Designing a minibinder against a bacterial pleckstrin homology domain

The target is a pleckstrin homology domain-containing protein from Actinomycetes, or possibly one domain of it. Its binding site combines hydrophobic side chains, positive charges and exposed backbone.

Target sequence: MADIRLTDGHLEVALTRREKIAGLLGDLRVPVAAIGHVDVVDNAFDAVRGLRAPGLAIPGLTRVGTWRGRGRRTFVVARAGQPALVVDLEGQRYDRLVLSTTDAASLRDRLRAAVR

Starting minibinder, 93 residues: NLFNYLARRVAYIEKNNSGTPNEIFEILEALVEMLENARSEGEKARLKALGVRAYRALLKLEARAHGVSDEDARPSIERRLRAFVRFLDRVAQ

Folding the sequences together gives this model.
């Protein structure tokens, strides 16, 4: 699972090597100042819209990669049936992060406090 | 050495049209780790080339799992290989 941390005014997402390969993704470091909205959704896949950019399409419970639609790009590291942290961004390479994590509610609260 | 071992595994998979997604992911993980630590452009080039071969094998497995012939899958595979090369370039930078 991806490691998600709030450090020195930045939201950091560290991926496993398998996640990087599966999604053709890198680690992320975005400033908290770029965060517009943070929420938790009960099912990660409900927050994912658009078409998946080229990457591995191995069937399974996990979606990893970039989704594009309506001129927006979404960074996705999600597992079926799990809650996800949903982070909307301004002025970044990605417009939205959808990240399955067991700490979703805690991270949401910490990020909302940090944005204030 | 590790590179020669991985090259033999990839060659076997290619020749026998074999392997599983997990097996190929393990090979790719090892190659990416080696690429992250590579010091010379020659080593980087060799690792990238072997990675492309392994990734192509994985894409062929995907296509077959969806009932797509190698001929019909070729344009999609080539496009996805170009994206994978860009990913490897980022890893190697």
């Amino acid at each position: 699972m991806a490691d998600i941390r709030l450090t020195d005014g930045h939201l950091e997402v560290a991926l496993t090597r398998r996640e990087k390969i599966a999604g053709l993704l890198g680690d992320l470091r975005v400033p908290v100042a770029a965060i517009g909205h943070v929420d938790v959704v009960d099912n990660a896949f409900d927050a994912v819209r658009g078409l998946r950019a080229p990457g591995l399409a191995i069937p399974g419970l996990t979606r990893v990669g970039t989704w594009r639609g309506r001129g927006r790009r979404t960074f996705v590291v999600a597992r079926a049936g799990q809650p996800a942290l949903v982070v909307d961004l301004e002025g970044q390479r990605y417009d939205r992060l959808v990240l399955s994590t067991t700490d979703a509610a805690s991270l949401r609260d910490r990020l909302r406090a940090a944005v204030r | 050495n590790l590179f020669n071992y991985l090259a033999r595994r990839v060659a076997y998979i290619e020749k026998n049209n074999s392997g599983t997604p997990n097996e190929i992911f393990e090979i790719l993980e090892a190659l990416v780790e080696m690429l992250e630590n590579a010091r010379s452009e020659g080593e980087k080039a060799r690792l990238k080339a072997l990675g492309v071969r392994a990734y192509r094998a994985l894409l062929k497995l995907e296509a077959r799992a969806h009932g797509v012939s190698d001929e019909d899958a070729r344009p999609s595979i080539e496009r996805r290989l170009r994206a994978f090369v860009r990913f490897l370039d980022r890893v190697a930078q």

On the target, a helical stretch presents Arg17, Arg18, Lys20, Ile21 and Ala22, followed by Leu24 and Leu25 in a loop. Its strand residues Arg52 and Pro54 through Ile58, with loop residue Pro59, complete the site.

The binder's helix 2 mainly faces the target helix, helix 3 meets the strand region, and helix 4 reaches both. Below, target residues are labelled as such, and all others belong to the binder. Each mutant is compared with the parent, meaning the best design so far. All structures and binding effects here are predicted by computation, not measured in a laboratory.

1. Grafting Y55F onto the parent leaves its predicted grip on the target about the same. In helix 3, phenylalanine rests against target Leu56 as tyrosine does, suggesting that the hydroxyl adds little in this design. The parent stays.

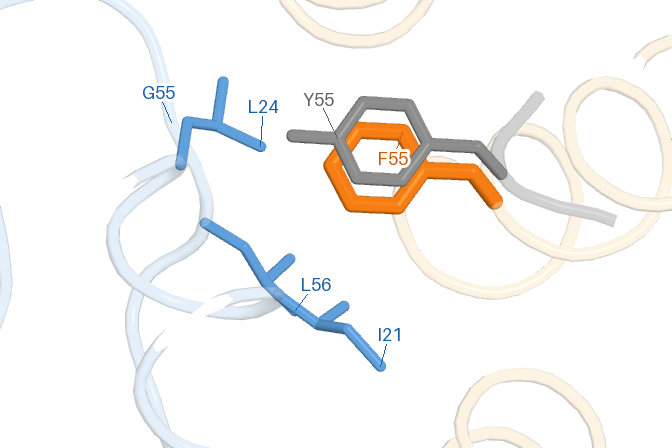
Y55F with the old side chain in gray, the new one in orange, and target Ile21, Leu24, Gly55 and Leu56 in blue. Dashes in these pictures mark polar contacts in a single prediction; the discussion ignores those that don't recur across predictions.

2. If E29R and E62S are tested together, the mutant should come out far behind the parent. Glu29 in helix 2 forms a salt bridge with target Arg18, whereas arginine puts a like charge beside target Arg17. In helix 3, serine loses Glu62's hydrogen bond to the backbone of target Ala57. Either change could be costly.

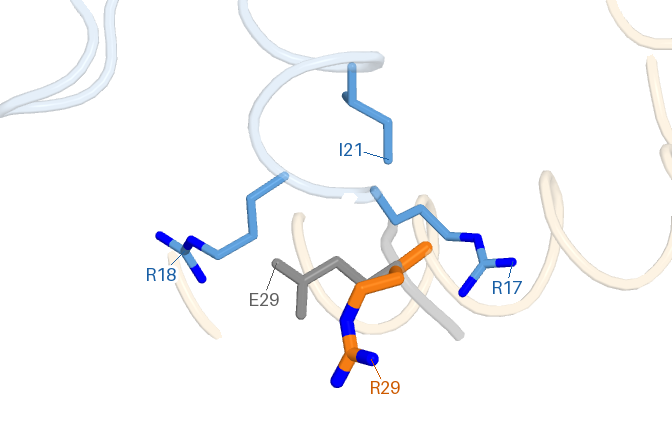
E29R with target Arg17, Arg18 and Ile21.

3. The likely effect of L58F with R80P is that binding gets neither stronger nor weaker. Phe58 keeps leucine's contact from helix 3 to target Leu56. In helix 4, proline trades Arg80's hydrogen bond to the target Gly55 backbone for packing against target Pro54, which may compensate. Neither change is kept.

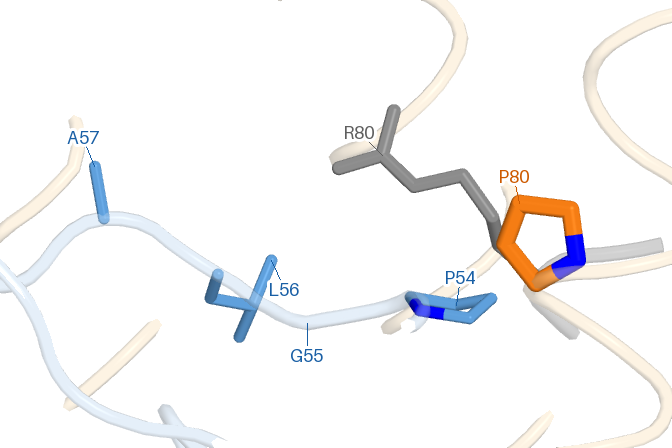
R80P with target Pro54, Gly55, Leu56 and Ala57.

4. Adding L58N and F87L is predicted to loosen the parent's grip greatly. Leu58 normally meets target Leu56, while Phe87 in helix 4 covers target Lys20, Ile21 and Leu24. The mutant cannot be placed reliably, so lost hydrophobic packing is only a plausible explanation.

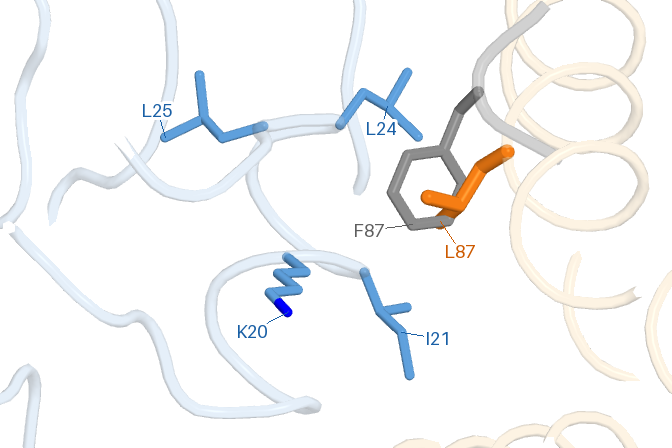
F87L with target Lys20, Ile21, Leu24 and Leu25.

5. A mutant carrying L28F and Y55V should come out behind the parent. Position 28 in helix 2 still touches target Ile21, but the short valine loses Tyr55's hold on target Leu56. Phe84 picks up that leucine, while Asn22 loses its hydrogen bond to target Arg18 and Phe25 leaves target Ala22.

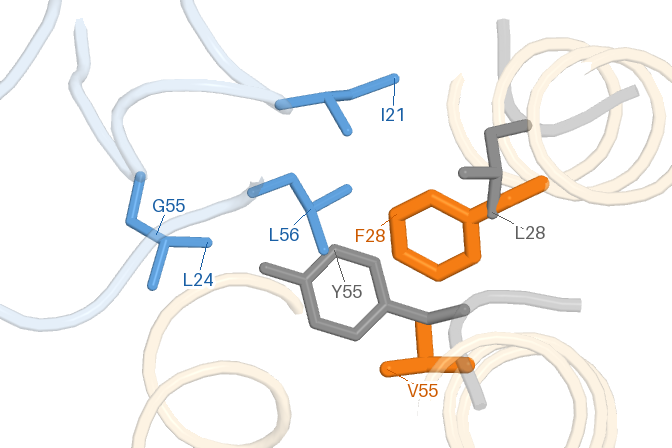
L28F and Y55V with target Ile21, Leu24, Gly55 and Leu56.

6. The expected effect of L28Q with Y55M is weaker binding. Gln28 retains contact with target Ile21, but methionine gives up target Leu56 and only grazes target Ile21. Losing the ring, or setting a polar group against a hydrophobic surface, may outweigh new contacts made by Glu62 and Ala65.

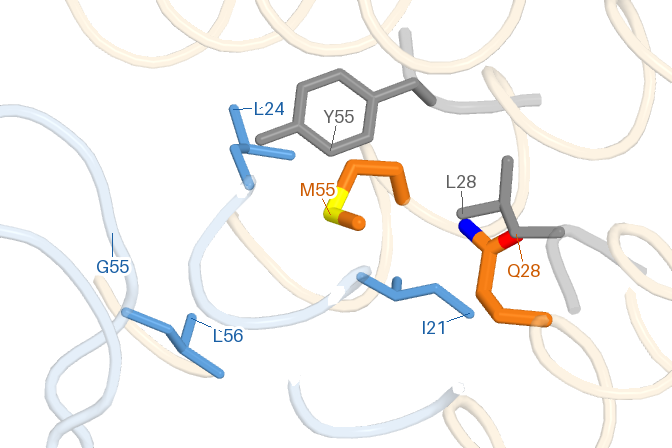
Y55M and L28Q with target Ile21, Leu24, Gly55 and Leu56.

7. Grafting Y55W and E62W onto the parent leaves its modelled grip essentially unchanged. The larger ring at 55 keeps target Leu56 and adds target Ile21 and Leu24. Trp62 exchanges the hydrogen bond to target Ala57 for contact with target Leu56. Extra packing may offset the lost bond, and the parent stays.

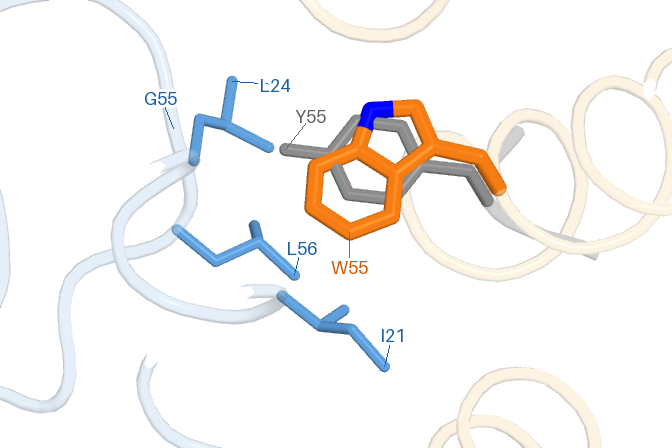
Y55W with target Ile21, Leu24, Gly55 and Leu56.

8. If F25I and E33W are tested, the mutant should fall far behind the parent. In helix 2, Phe25 spans target Arg18, Ile21, Ala22 and Leu56, and Glu33 pairs with target Arg17. A central ring and a complementary charge go together, and with no dependable bound arrangement, their effects cannot be separated.

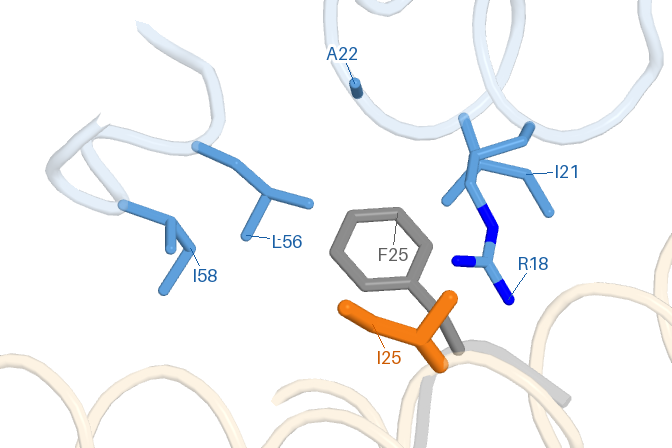
F25I laid onto the parent's pose, with target Arg18, Ile21, Ala22, Leu56 and Ile58.

9. The predicted effect of N22D is stronger binding. Asn22 in helix 2 hydrogen-bonds to target Arg18, and the similarly sized aspartate makes this a salt bridge, the probable source of the gain. Glu62 also pairs with target Arg52 and His66 bonds to the target Ala57 backbone, although Tyr55 leaves target Leu56. This mutant becomes the parent.

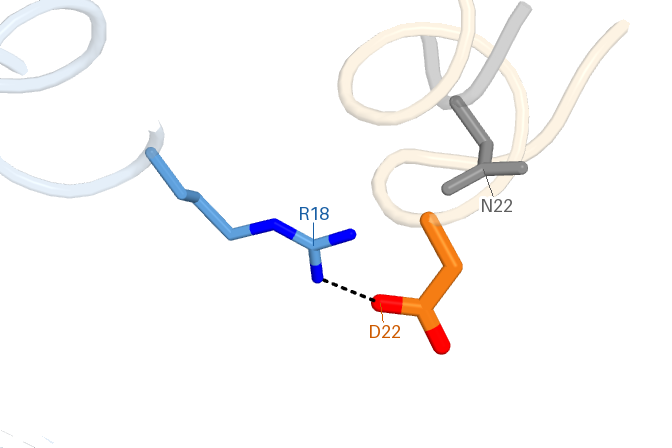
N22D with target Arg18.

10. Introducing E29Y and R80H is expected to loosen the parent's grip sharply. Tyr29 touches target Arg17 but loses the salt bridge to target Arg18. His80 preserves the bond to target Gly55 and adds contact with target Pro54. As in mutant 2, suspicion falls on losing Glu29, though neither mutant isolates it.

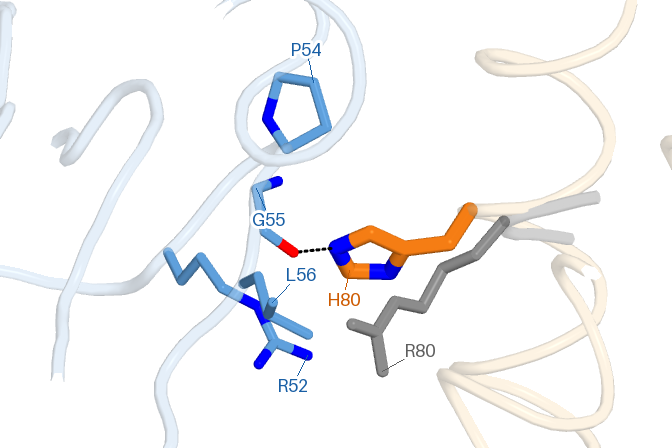
R80H with target Arg52, Pro54, Gly55 and Leu56.

11. Combining E33W with A83Y should put the mutant far behind the parent. Glu33 lies against target Arg17, and Ala83 in helix 4 just brushes target Leu24. Bulky rings may crowd either spot, but no trustworthy complex emerges to show this.

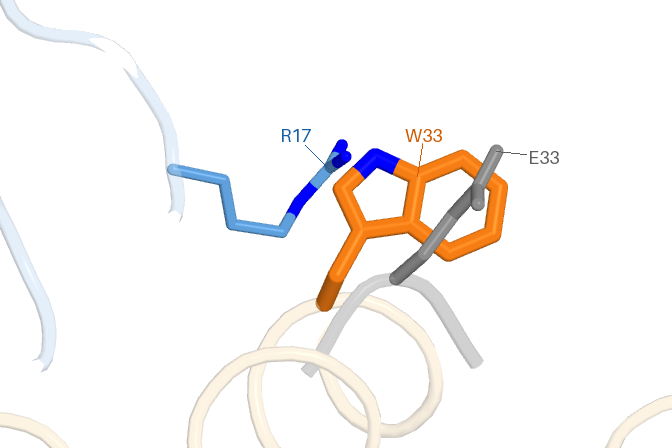
E33W laid onto the parent's pose, with target Arg17.

12. The computed effect of P21F with R80Q is stronger binding. In helix 2, Phe21 offers target Ile58 a larger hydrophobic surface than proline does. Gln80 keeps the bond to target Gly55, meets target Pro54 and removes a positive charge near target Arg52. Tyr55 also gains a hydrogen bond to the target Ile21 backbone. Either change could contribute, and both enter the new parent.

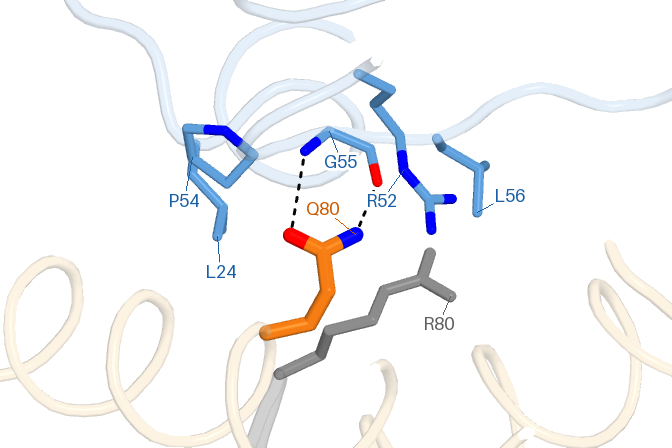
R80Q with target Leu24, Arg52, Pro54, Gly55 and Leu56.

13. Grafting E36D onto the parent leaves its predicted grip much the same. The shorter acid in helix 2 loses Glu36's salt bridge and scarcely reaches target Arg17, so that bridge appears dispensable. The parent keeps Glu36.

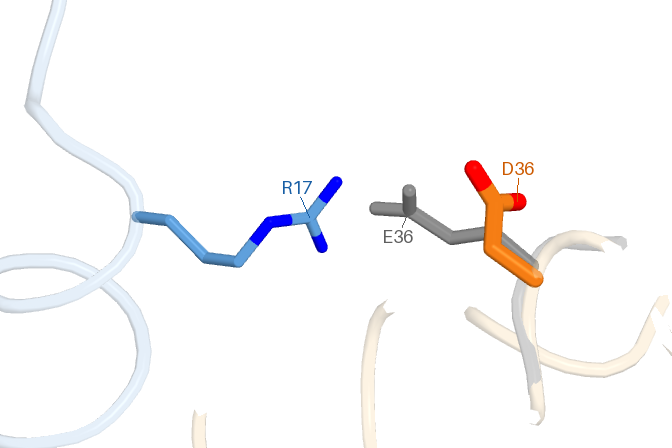
E36D with target Arg17.

14. If E33M and F87H are tested, the mutant should come out level with the parent. Methionine lies along target Arg17 as glutamate does, suggesting that charge is optional here. Histidine's ring holds on to target Lys20 and Leu24 but loses target Ile21. Neither change is carried forward.

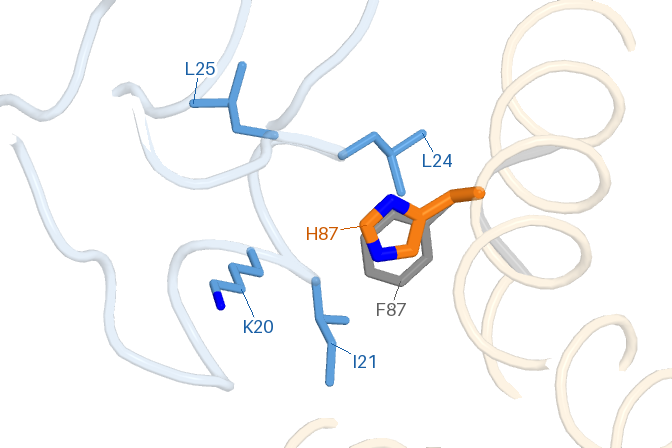
F87H with target Lys20, Ile21, Leu24 and Leu25.

15. The likely effect of the reversion Q80R is that binding gets neither stronger nor weaker. Arginine keeps the bond to target Gly55, loses contact with target Pro54 and restores the like charge near target Arg52. Since this costs little, Phe21 probably accounts for most of mutant 12's gain. Gln80 stays.

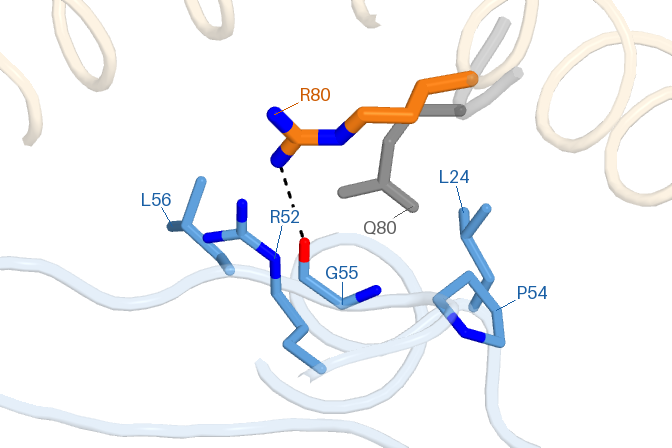
Q80R with target Leu24, Arg52, Pro54, Gly55 and Leu56.

16. Adding H66I and F84Y loosens the parent's modelled grip. In helix 3, isoleucine still touches target Pro59 but cannot make His66's hydrogen bond to the target Ala57 backbone. In helix 4, either ring at 84 meets target Leu24. The lost bond is the more evident explanation, though the added hydroxyl may matter too.

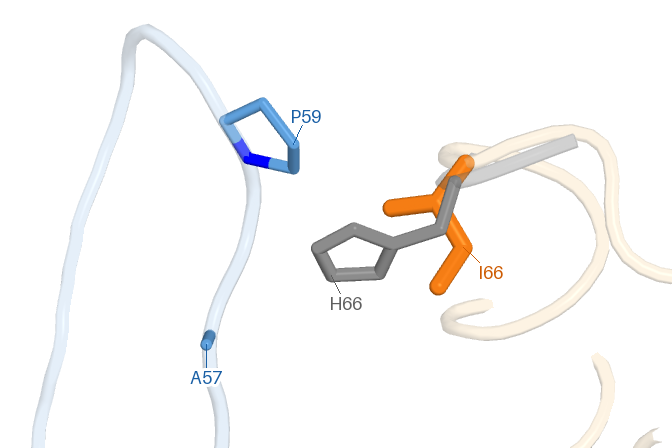
H66I with target Ala57 and Pro59.

17. A mutant with E62Q and Q80W should trail the parent. Gln62 keeps the bond to target Ala57 but lacks the charge to pair with target Arg52. Trp80 leans on target Ala53 and Pro54 without bonding to target Gly55. Earlier mutants tolerate tryptophan at 62 and proline at 80, so the cost may depend on the surrounding design.

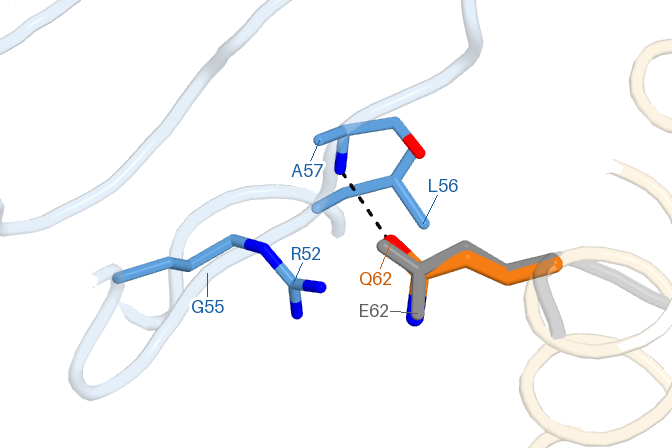
E62Q with target Arg52, Gly55, Leu56 and Ala57.

18. The predicted effect of F25W is much weaker binding. Like phenylalanine, tryptophan touches target Arg18, Ile21, Ala22 and Leu56, while Leu58 loses target Leu56. These contacts hardly explain so large a drop; perhaps the bigger ring fits poorly.

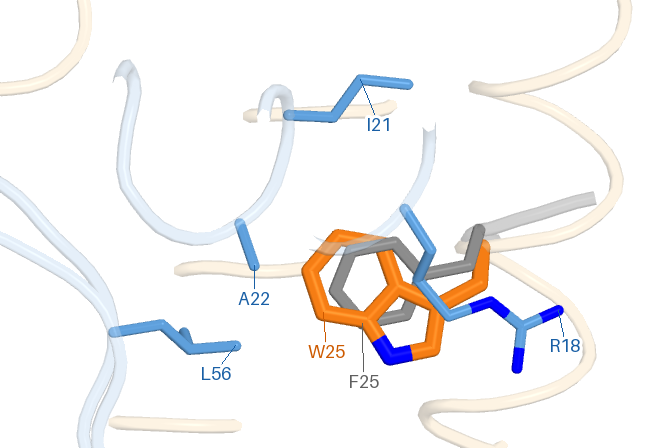
F25W with target Arg18, Ile21, Ala22 and Leu56.

The best design overall is mutant 12, which carries P21F, N22D and R80Q and is predicted to bind far better than the starting design, with a confidently modelled interface.

Final sequence: NLFNYLARRVAYIEKNNSGTFDEIFEILEALVEMLENARSEGEKARLKALGVRAYRALLKLEARAHGVSDEDARPSIERQLRAFVRFLDRVAQ

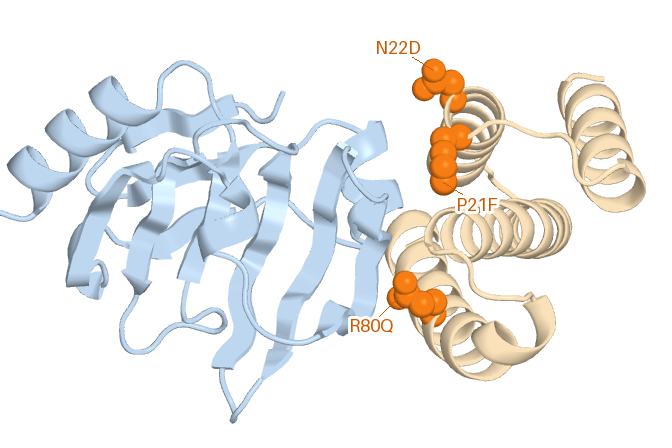
The final complex, with the target in pale blue, the binder in pale orange and the side chains that differ from the start as orange spheres.

The predictions favor a binder with closely fitted hydrophobic packing flanked by acids. On helix 2, they favor phenylalanine at 25, bridging the target's helix and strand, and probably another at 21 against target Ile58. Target Arg18 is best met by Asp22 and Glu29, whereas the salt bridges from 33 and 36 to target Arg17 seem less important.

On helices 3 and 4, the evidence comes mostly from paired changes. It points to an aromatic ring at 55, a hydrophobic residue at 58 and a flat ring at 87, with Glu62 and His66 bonding to the target Ala57 backbone and Glu62 also pairing with target Arg52. Position 80 accepts glutamine or arginine about equally.

The clearest thing to avoid is tryptophan at 25. Mutants that shrink that residue, remove the acid at 29, put tryptophan at 33 or combine a polar 58 with leucine at 87 are also strongly disfavored, although each involves two changes.